The starting design was a 63-residue minibinder against a glyoxalase-related protein domain-containing protein from Paracoccaceae.

Target sequence: MTALAEAKAQARALRRALADQGRAISHAQALELVARQEGARDWNTLHARLAGAAPPPWSLGQRVSGRYLGQRFTGQLTAMARRGRGHAVTIRLDHPIDTVRFESFSNLRRVLHGVIDGQGLSPRRTSDGAPQLVLRPG

Starting binder sequence: GEKEEREFREFLEELIENGDPEDIFIIKDKNGNPQEVAGPETKEEMAELIRLLRKAFLDEMAR

Predicted structure:
């Protein structure tokens, strides 16, 4: 699904949600709200941006590396879907990482899930301020 | 301590948000023996896993 198609789907979902609450809005109004949510001044601006946007830098099956909860990894991008201004991603690791530092249990992760922005950084952060996920090509 | 409790809470939050059925957990039972537990596939399995992890954490903090 293209970014433009996703934005239009968001507008339809917003319109349905508001109608369910008794607040009818037009399709055009929903598109303008989605544009504002995405940081554009209006729908024409967002539409032009999305219609002319370069493809995402990521491809399914691509080799990736990065950090997750501070631990380095390498692996393969196995799923990707647009999530707002970023992407929800799934990564299959070459080698499992243990995300836990307690003695009484371990959590061995071979599959990572997260959301990244256009820079490959998650908006979610650990308590020390680092991104929960940092993703890089190769 | 307070640091360990914060780290455990952050771990649980991350697990709930990003956990995967292919995850593997190694959890010491009441006798200290490691037991392998697969990642949860349902909300009920997640709740049970969290109970086991919280018990293991609290036992560790009490030592």
């Amino acid at each position: 699904m293209t970014a433009l198609a996703e934005a239009k789907a968001q507008a339809r979902a917003l319109r349905r949600a508001l109608a369910d609450q008794g607040r009818a809005i037009s399709h055009a109004q929903a598109l303008e709200l989605v544009a504002r949510q995405e940081g554009a001044r209006d729908w024409n601006t967002l539409h032009a941006r999305l219609a002319g946007a370069a493809p995402p830098p990521w491809s399914l099956g691509q080799r990736v590396s990065g950090r997750y909860l501070g631990q380095r990894f390498t692996g393969q991008l196995t799923a990707m879907a647009r999530r707002g201004r970023g992407h929800a991603v799934t990564i299959r690791l070459d080698h499992p990482i243990d995300t836990v530092r307690f003695e009484s249990f371990s959590n061995l992760r071979r599959v990572l899930h997260g959301v990244i922005d256009g820079q490959g950084l998650s908006p979610r952060r650990t308590s020390d301020g680092a991104p929960q996920l940092v993703l890089r090509p190769g | 301590g307070e640091k360990e409790e914060r780290e455990f809470r952050e771990f649980l939050e991350e697990l709930i948000e990003n956990g995967d059925p292919e995850d593997i957990f190694i959890i010491k039972d009441k006798n200290g023996n490691p037991q392998e537990v697969a990642g949860p596939e349902t909300k009920e399995e997640m709740a049970e896993l969290i109970r086991l992890l919280r018990k293991a954490f609290l036992d560790e903090m009490a030592r």

All structures and binding effects were computed with a model, not measured.

The binder's strand, Ile24 to Lys28, paired through backbone hydrogen bonds with target Leu108, Ser106 and Ser104. Binder Phe8 and Phe11 in the first helix, and Leu53 and Phe57 in the second, gathered around target Phe102 and Phe105. Acidic residues in the first helix and the following loop formed salt bridges with target Arg92, Arg109 and Arg124.

## Design 1: Ile24Thr

The predicted effect of Ile24Thr was about neutral for binding. This strand position kept its backbone pairing with target Leu108 and added hydrogen bonds to Asn107 and Arg110. The extra bonds brought no clear benefit, and the starting design remained the current lead.

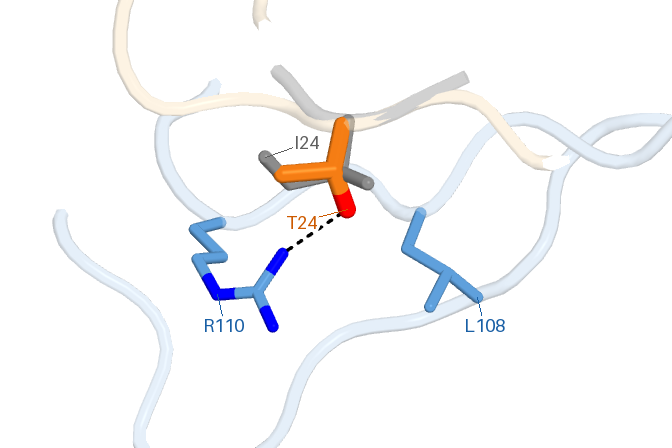
Ile24Thr near target Leu108 and Arg110, with the old side chain gray, the new one orange and target residues blue. The close-ups each come from a single predicted structure, whose polar contacts are dashed; a bond that most other predictions lack is treated as absent in the text.

## Design 2: Phe11Tyr

Adding Phe11Tyr was predicted to make binding tighter. The ring in the first helix still lay against target Val100, Phe105 and Asn107, and now also hydrogen-bonded to Asn107. Tyrosine's hydroxyl probably suited this polar edge of a hydrophobic patch. This design became the current lead.

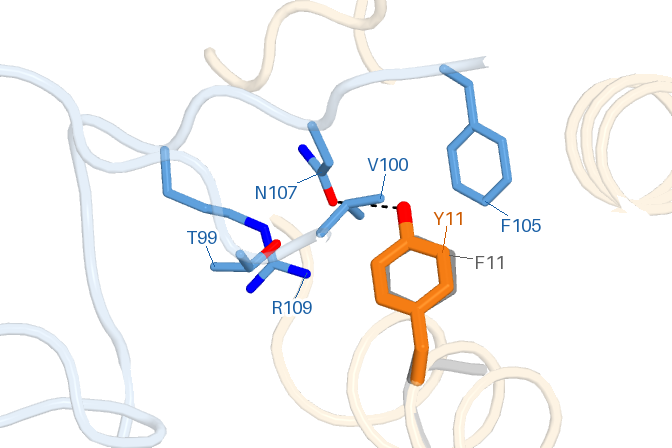
Phe11Tyr with target Val100, Phe105 and Asn107.

## Design 3: Glu7Tyr+Phe8Lys+Asp23His

After Glu7Tyr+Phe8Lys+Asp23His, the interface was predicted to be far less stable, and the binder could not be placed reliably. In the current lead, Glu7 grazed target Phe102, Phe8 rested on Phe102 and Phe105, and Asp23 paired with Arg109. Lost aromatic packing or a lost salt bridge could have been responsible.

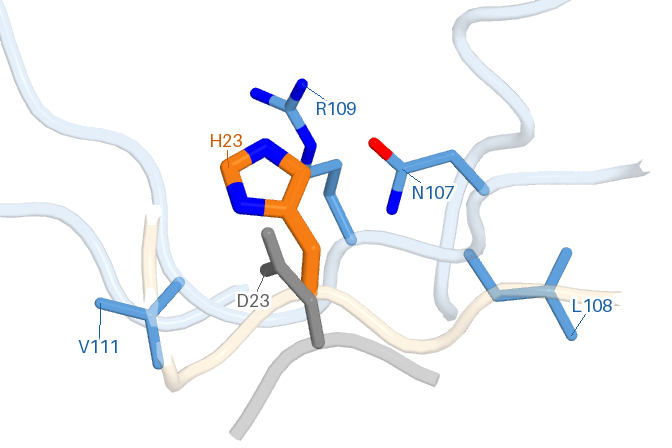
Asp23His, laid onto the earlier design's pose, near target Asn107, Arg109 and Val111.

## Design 4: Tyr11Glu+Glu22Gln+Lys28Arg

In the Tyr11Glu+Glu22Gln+Lys28Arg variant, predicted recognition of the target was far poorer than in the current lead. No dependable binding arrangement emerged. Glu11 put a charge where a ring had met target Val100 and Phe105, Gln22 removed the charge facing Arg92, and Arg28 altered the strand beside Ser104. Their effects could not be separated.

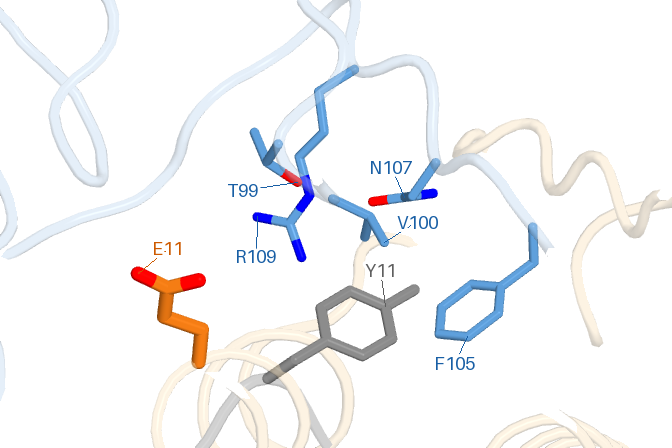
Tyr11Glu with target Val100, Phe105 and Asn107.

## Design 5: Asn18Gly+Phe25Ser+Ile26Tyr

The computed effect of Asn18Gly+Phe25Ser+Ile26Tyr was strongly unfavorable, leaving the binder's position uncertain. Previously, Asn18 had hydrogen-bonded to target Tyr68 and Gln132, Phe25 had touched Asn107, and Ile26 had paired with Ser106. Glycine may have loosened the helix, or the strand edits may have disturbed the pairing.

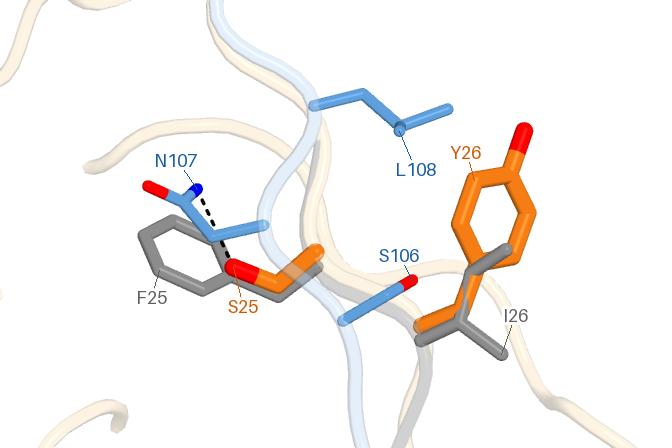
Ile26Tyr and Phe25Ser beside target Ser106, Asn107 and Leu108.

## Design 6: Asp20Asn

Asp20Asn alone was predicted to make binding much weaker. In the binder's loop, aspartate had contacted target Val111 and His113 and hydrogen-bonded to the histidine. Asparagine bonded to the Val111 backbone instead. As the two side chains are similar in size, the carboxylate's interaction with His113 probably mattered.

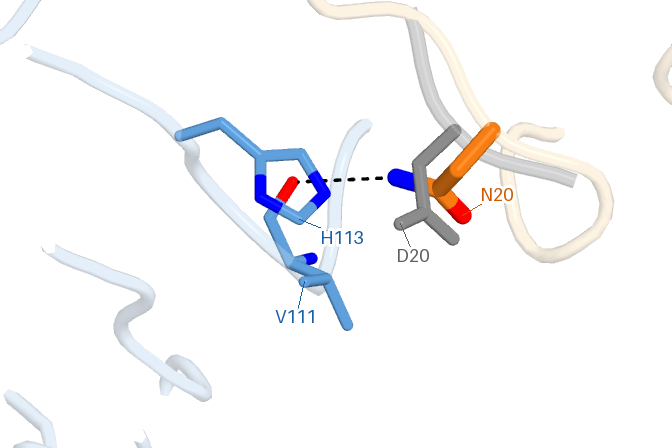
Asp20Asn with target Val111 and His113.

## Design 7: Ala38Pro

The modelled interface after Ala38Pro was about as stable as before. Neither residue at this loop position made a lasting contact with the target, which may explain the tolerance. The current lead was unchanged.

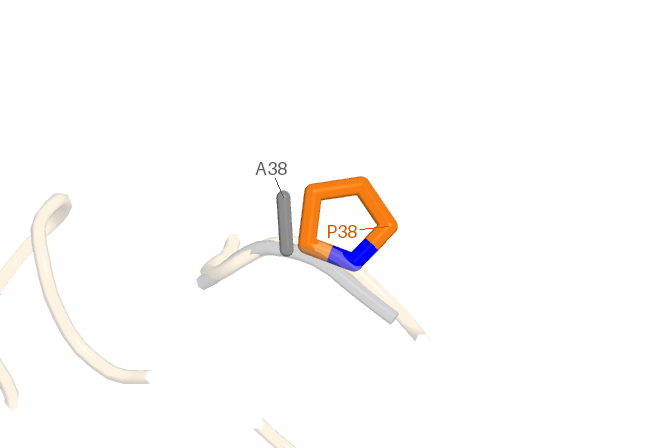
Ala38Pro, with no target residue near enough to show.

## Design 8: Asn18Gln

With Asn18Gln, predicted recognition was poorer than in the current lead. This residue at the end of the first helix traded hydrogen bonds to target Tyr68 and Gln132 for contact with His113. The extra methylene probably carried the amide out of position.

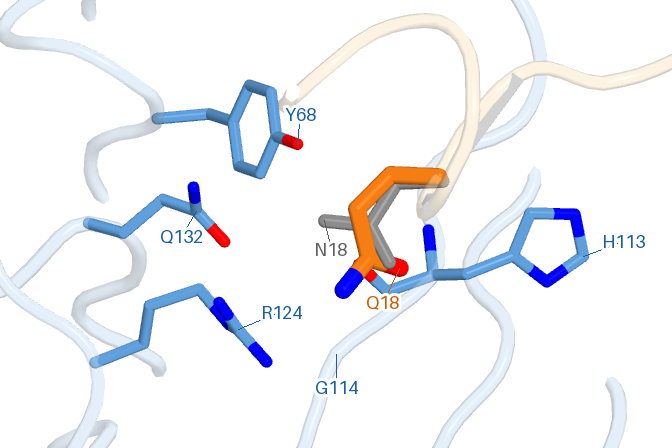
Asn18Gln among target Tyr68, His113 and Gln132.

## Design 9: Phe8Ile

Phe8Ile was computed to be unfavorable for binding. Isoleucine still reached target Phe102 and Phe105 from the first helix, so no lost partner explained the decline. A flat aromatic ring may fit those rings better than a smaller, branched side chain.

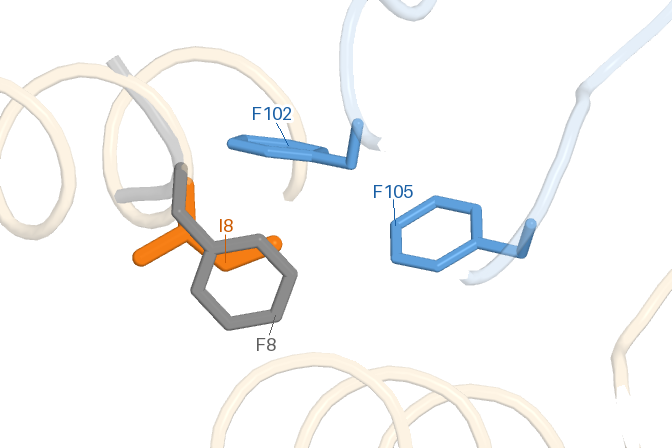
Phe8Ile against target Phe102 and Phe105.

## Design 10: Asp20Leu+Lys28Gly+Glu60Asp

Adding Asp20Leu+Lys28Gly+Glu60Asp was predicted to weaken binding greatly. Leu20 stayed against target Val111 and His113 but lacked the hydrogen bond, and Gly28 lost the strand pairing with Ser104. In the second helix, the shorter Asp60 held target Ser104 but no longer reached Phe102 or Glu103. Any of these losses could have contributed.

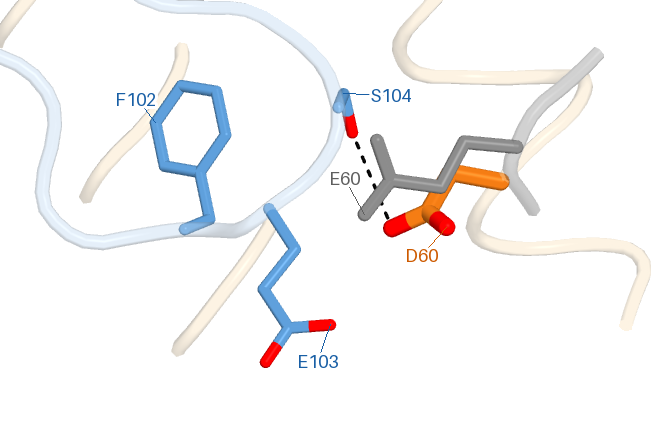
Glu60Asp with target Phe102, Glu103 and Ser104.

## Design 11: Glu14Leu+Glu17Trp+Ile27Tyr

Glu14Leu+Glu17Trp+Ile27Tyr left a far less stable interface in the prediction. The two helix edits removed salt bridges to target Arg109 and Arg124 and a hydrogen bond to Tyr68. Tyr27 only brushed target Phe105, where isoleucine had packed, and binder Lys28 lost its backbone bond to Ser104. Both the polar network and the strand appeared disturbed.

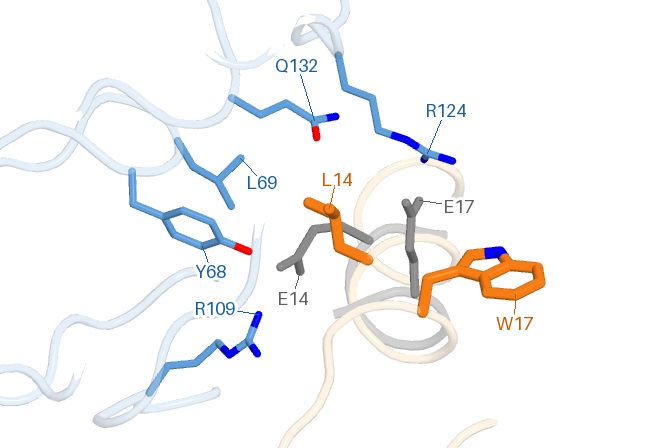
Glu14Leu and Glu17Trp near target Tyr68, Leu69, Arg109 and Arg124.

## Design 12: Leu15Val

The Leu15Val variant was predicted to recognize the target less well than the current lead. Both residues made only glancing contact with target Asn107 and Arg109, so the contacts did not explain this. Valine's lower helix propensity may have unsettled the first helix.

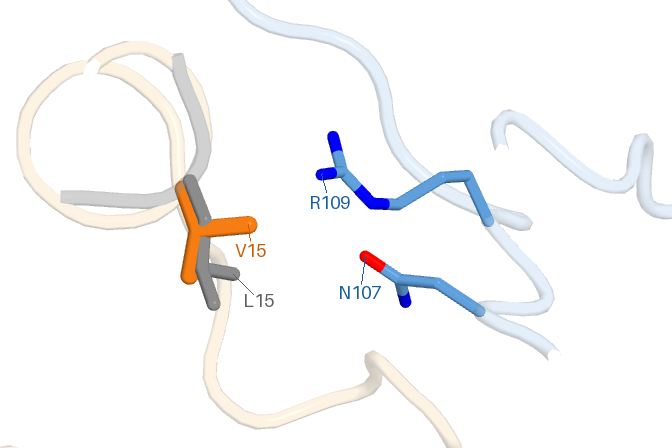
Leu15Val near target Asn107 and Arg109.

## Design 13: Glu7Ile

The computed effect of Glu7Ile was roughly neutral. Isoleucine in the first helix settled against target Phe102, which glutamate had hardly reached. More hydrophobic contact here apparently added little, and the edit was not kept.

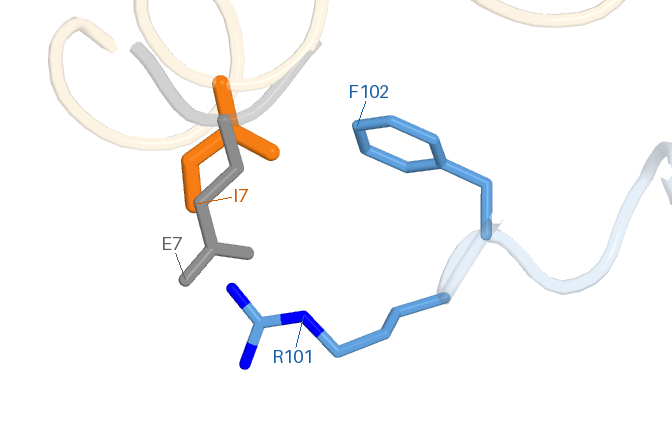
Glu7Ile beside target Arg101 and Phe102.

## Design 14: Glu14Asp+Ala38Pro+Leu52Lys

Adding Glu14Asp+Ala38Pro+Leu52Lys was predicted to tighten binding. Asp14 kept the bonds to target Tyr68 and Arg109, while gaining contact with Leu69 and a hydrogen bond to Gln132. Binder Glu4 and Glu10 gained contacts with target Phe102 and with Thr126 and Ser127, respectively, although binder Asn18 lost its bonds to Tyr68 and Gln132.

Positions 38 and 52 had no persistent target contact, and Ala38Pro alone had been about neutral. A better fit of the shorter acid was therefore plausible, but its effect was not isolated from that of Leu52Lys in the second helix. All three edits passed into the current lead.

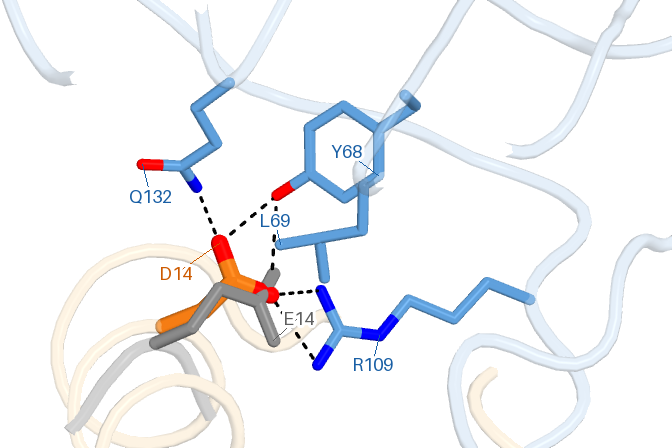
Glu14Asp with target Tyr68, Leu69, Arg109 and Gln132.

## Design 15: Glu60Met

After Glu60Met, the modelled interface was less stable. Methionine preserved packing along target Phe102 to Ser104 and removed a like-charge approach to Glu103. However, the hydrogen bonds to Glu103 and Ser104 disappeared, as did binder Lys28's pairing with Ser104. Those bonds seemed to outweigh any repulsion.

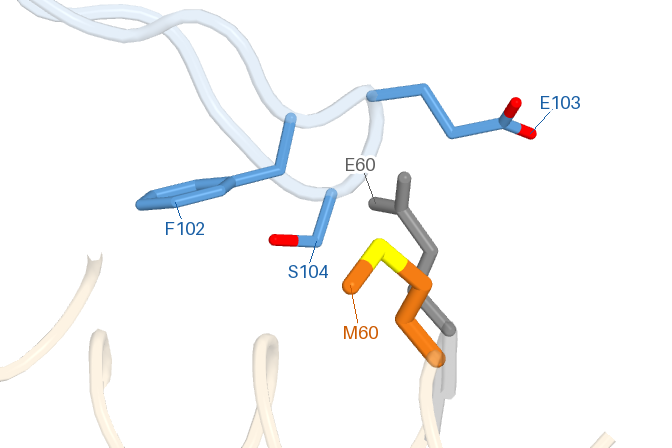
Glu60Met beside target Phe102, Glu103 and Ser104.

## Design 16: Glu10Lys+Glu17Tyr+Phe57Arg

In the Glu10Lys+Glu17Tyr+Phe57Arg variant, predicted recognition fell below that of the current lead. Lys10 lost the hydrogen bonds to target Ser127, Tyr17 touched Arg124 without a salt bridge, and Arg57 brought a charge against Phe102 and Phe105. Each was a plausible cost, but none was tested alone.

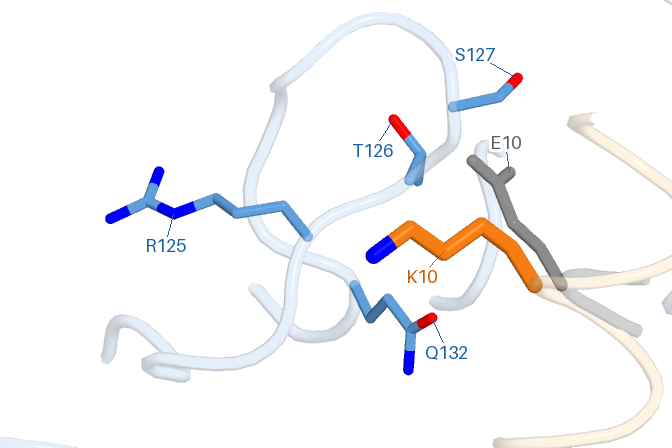
Glu10Lys near target Thr126 and Ser127.

## The final design and the target's preferences

Design 14 was the best overall. It carried Phe11Tyr+Glu14Asp+Ala38Pro+Leu52Lys and was predicted to bind far better than the starting design, with a confidently modelled interface.

Final binder sequence: GEKEEREFREYLEDLIENGDPEDIFIIKDKNGNPQEVPGPETKEEMAELIRKLRKAFLDEMAR

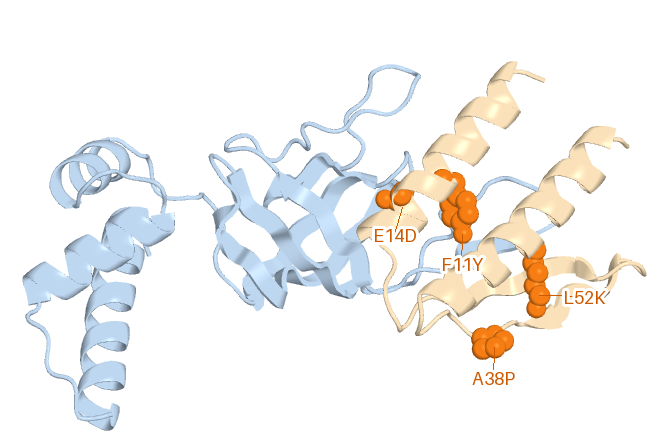
The final complex, with the target pale blue, the binder pale orange and side chains that differ from the start as orange spheres.

The predictions favored a binder strand at positions 24 to 28 paired with target Ser104 to Leu108, alongside hydrophobic cover for target Phe102 and Phe105. Binder Phe8, Tyr11, Leu53 and Phe57 supplied that cover, with phenylalanine preferred to isoleucine at 8 and a hydrogen-bonding ring preferred at 11.

Around this core, they favored well-placed, mostly acidic side chains: Asp20 at target His113, Glu60 at the Glu103 and Ser104 backbone, and asparagine over glutamine at 18. Combined edits also suggested keeping Asp14 at target Tyr68 and Arg109, Glu10 at Ser127, and acids at 17, 22 and 23 facing the target's arginines.

Binder positions 7, 24 and 38 tolerated the single edits tried. The predictions argued against charges in place of the aromatic residues, removal of hydrogen-bonding carboxylates, and valine at helix position 15.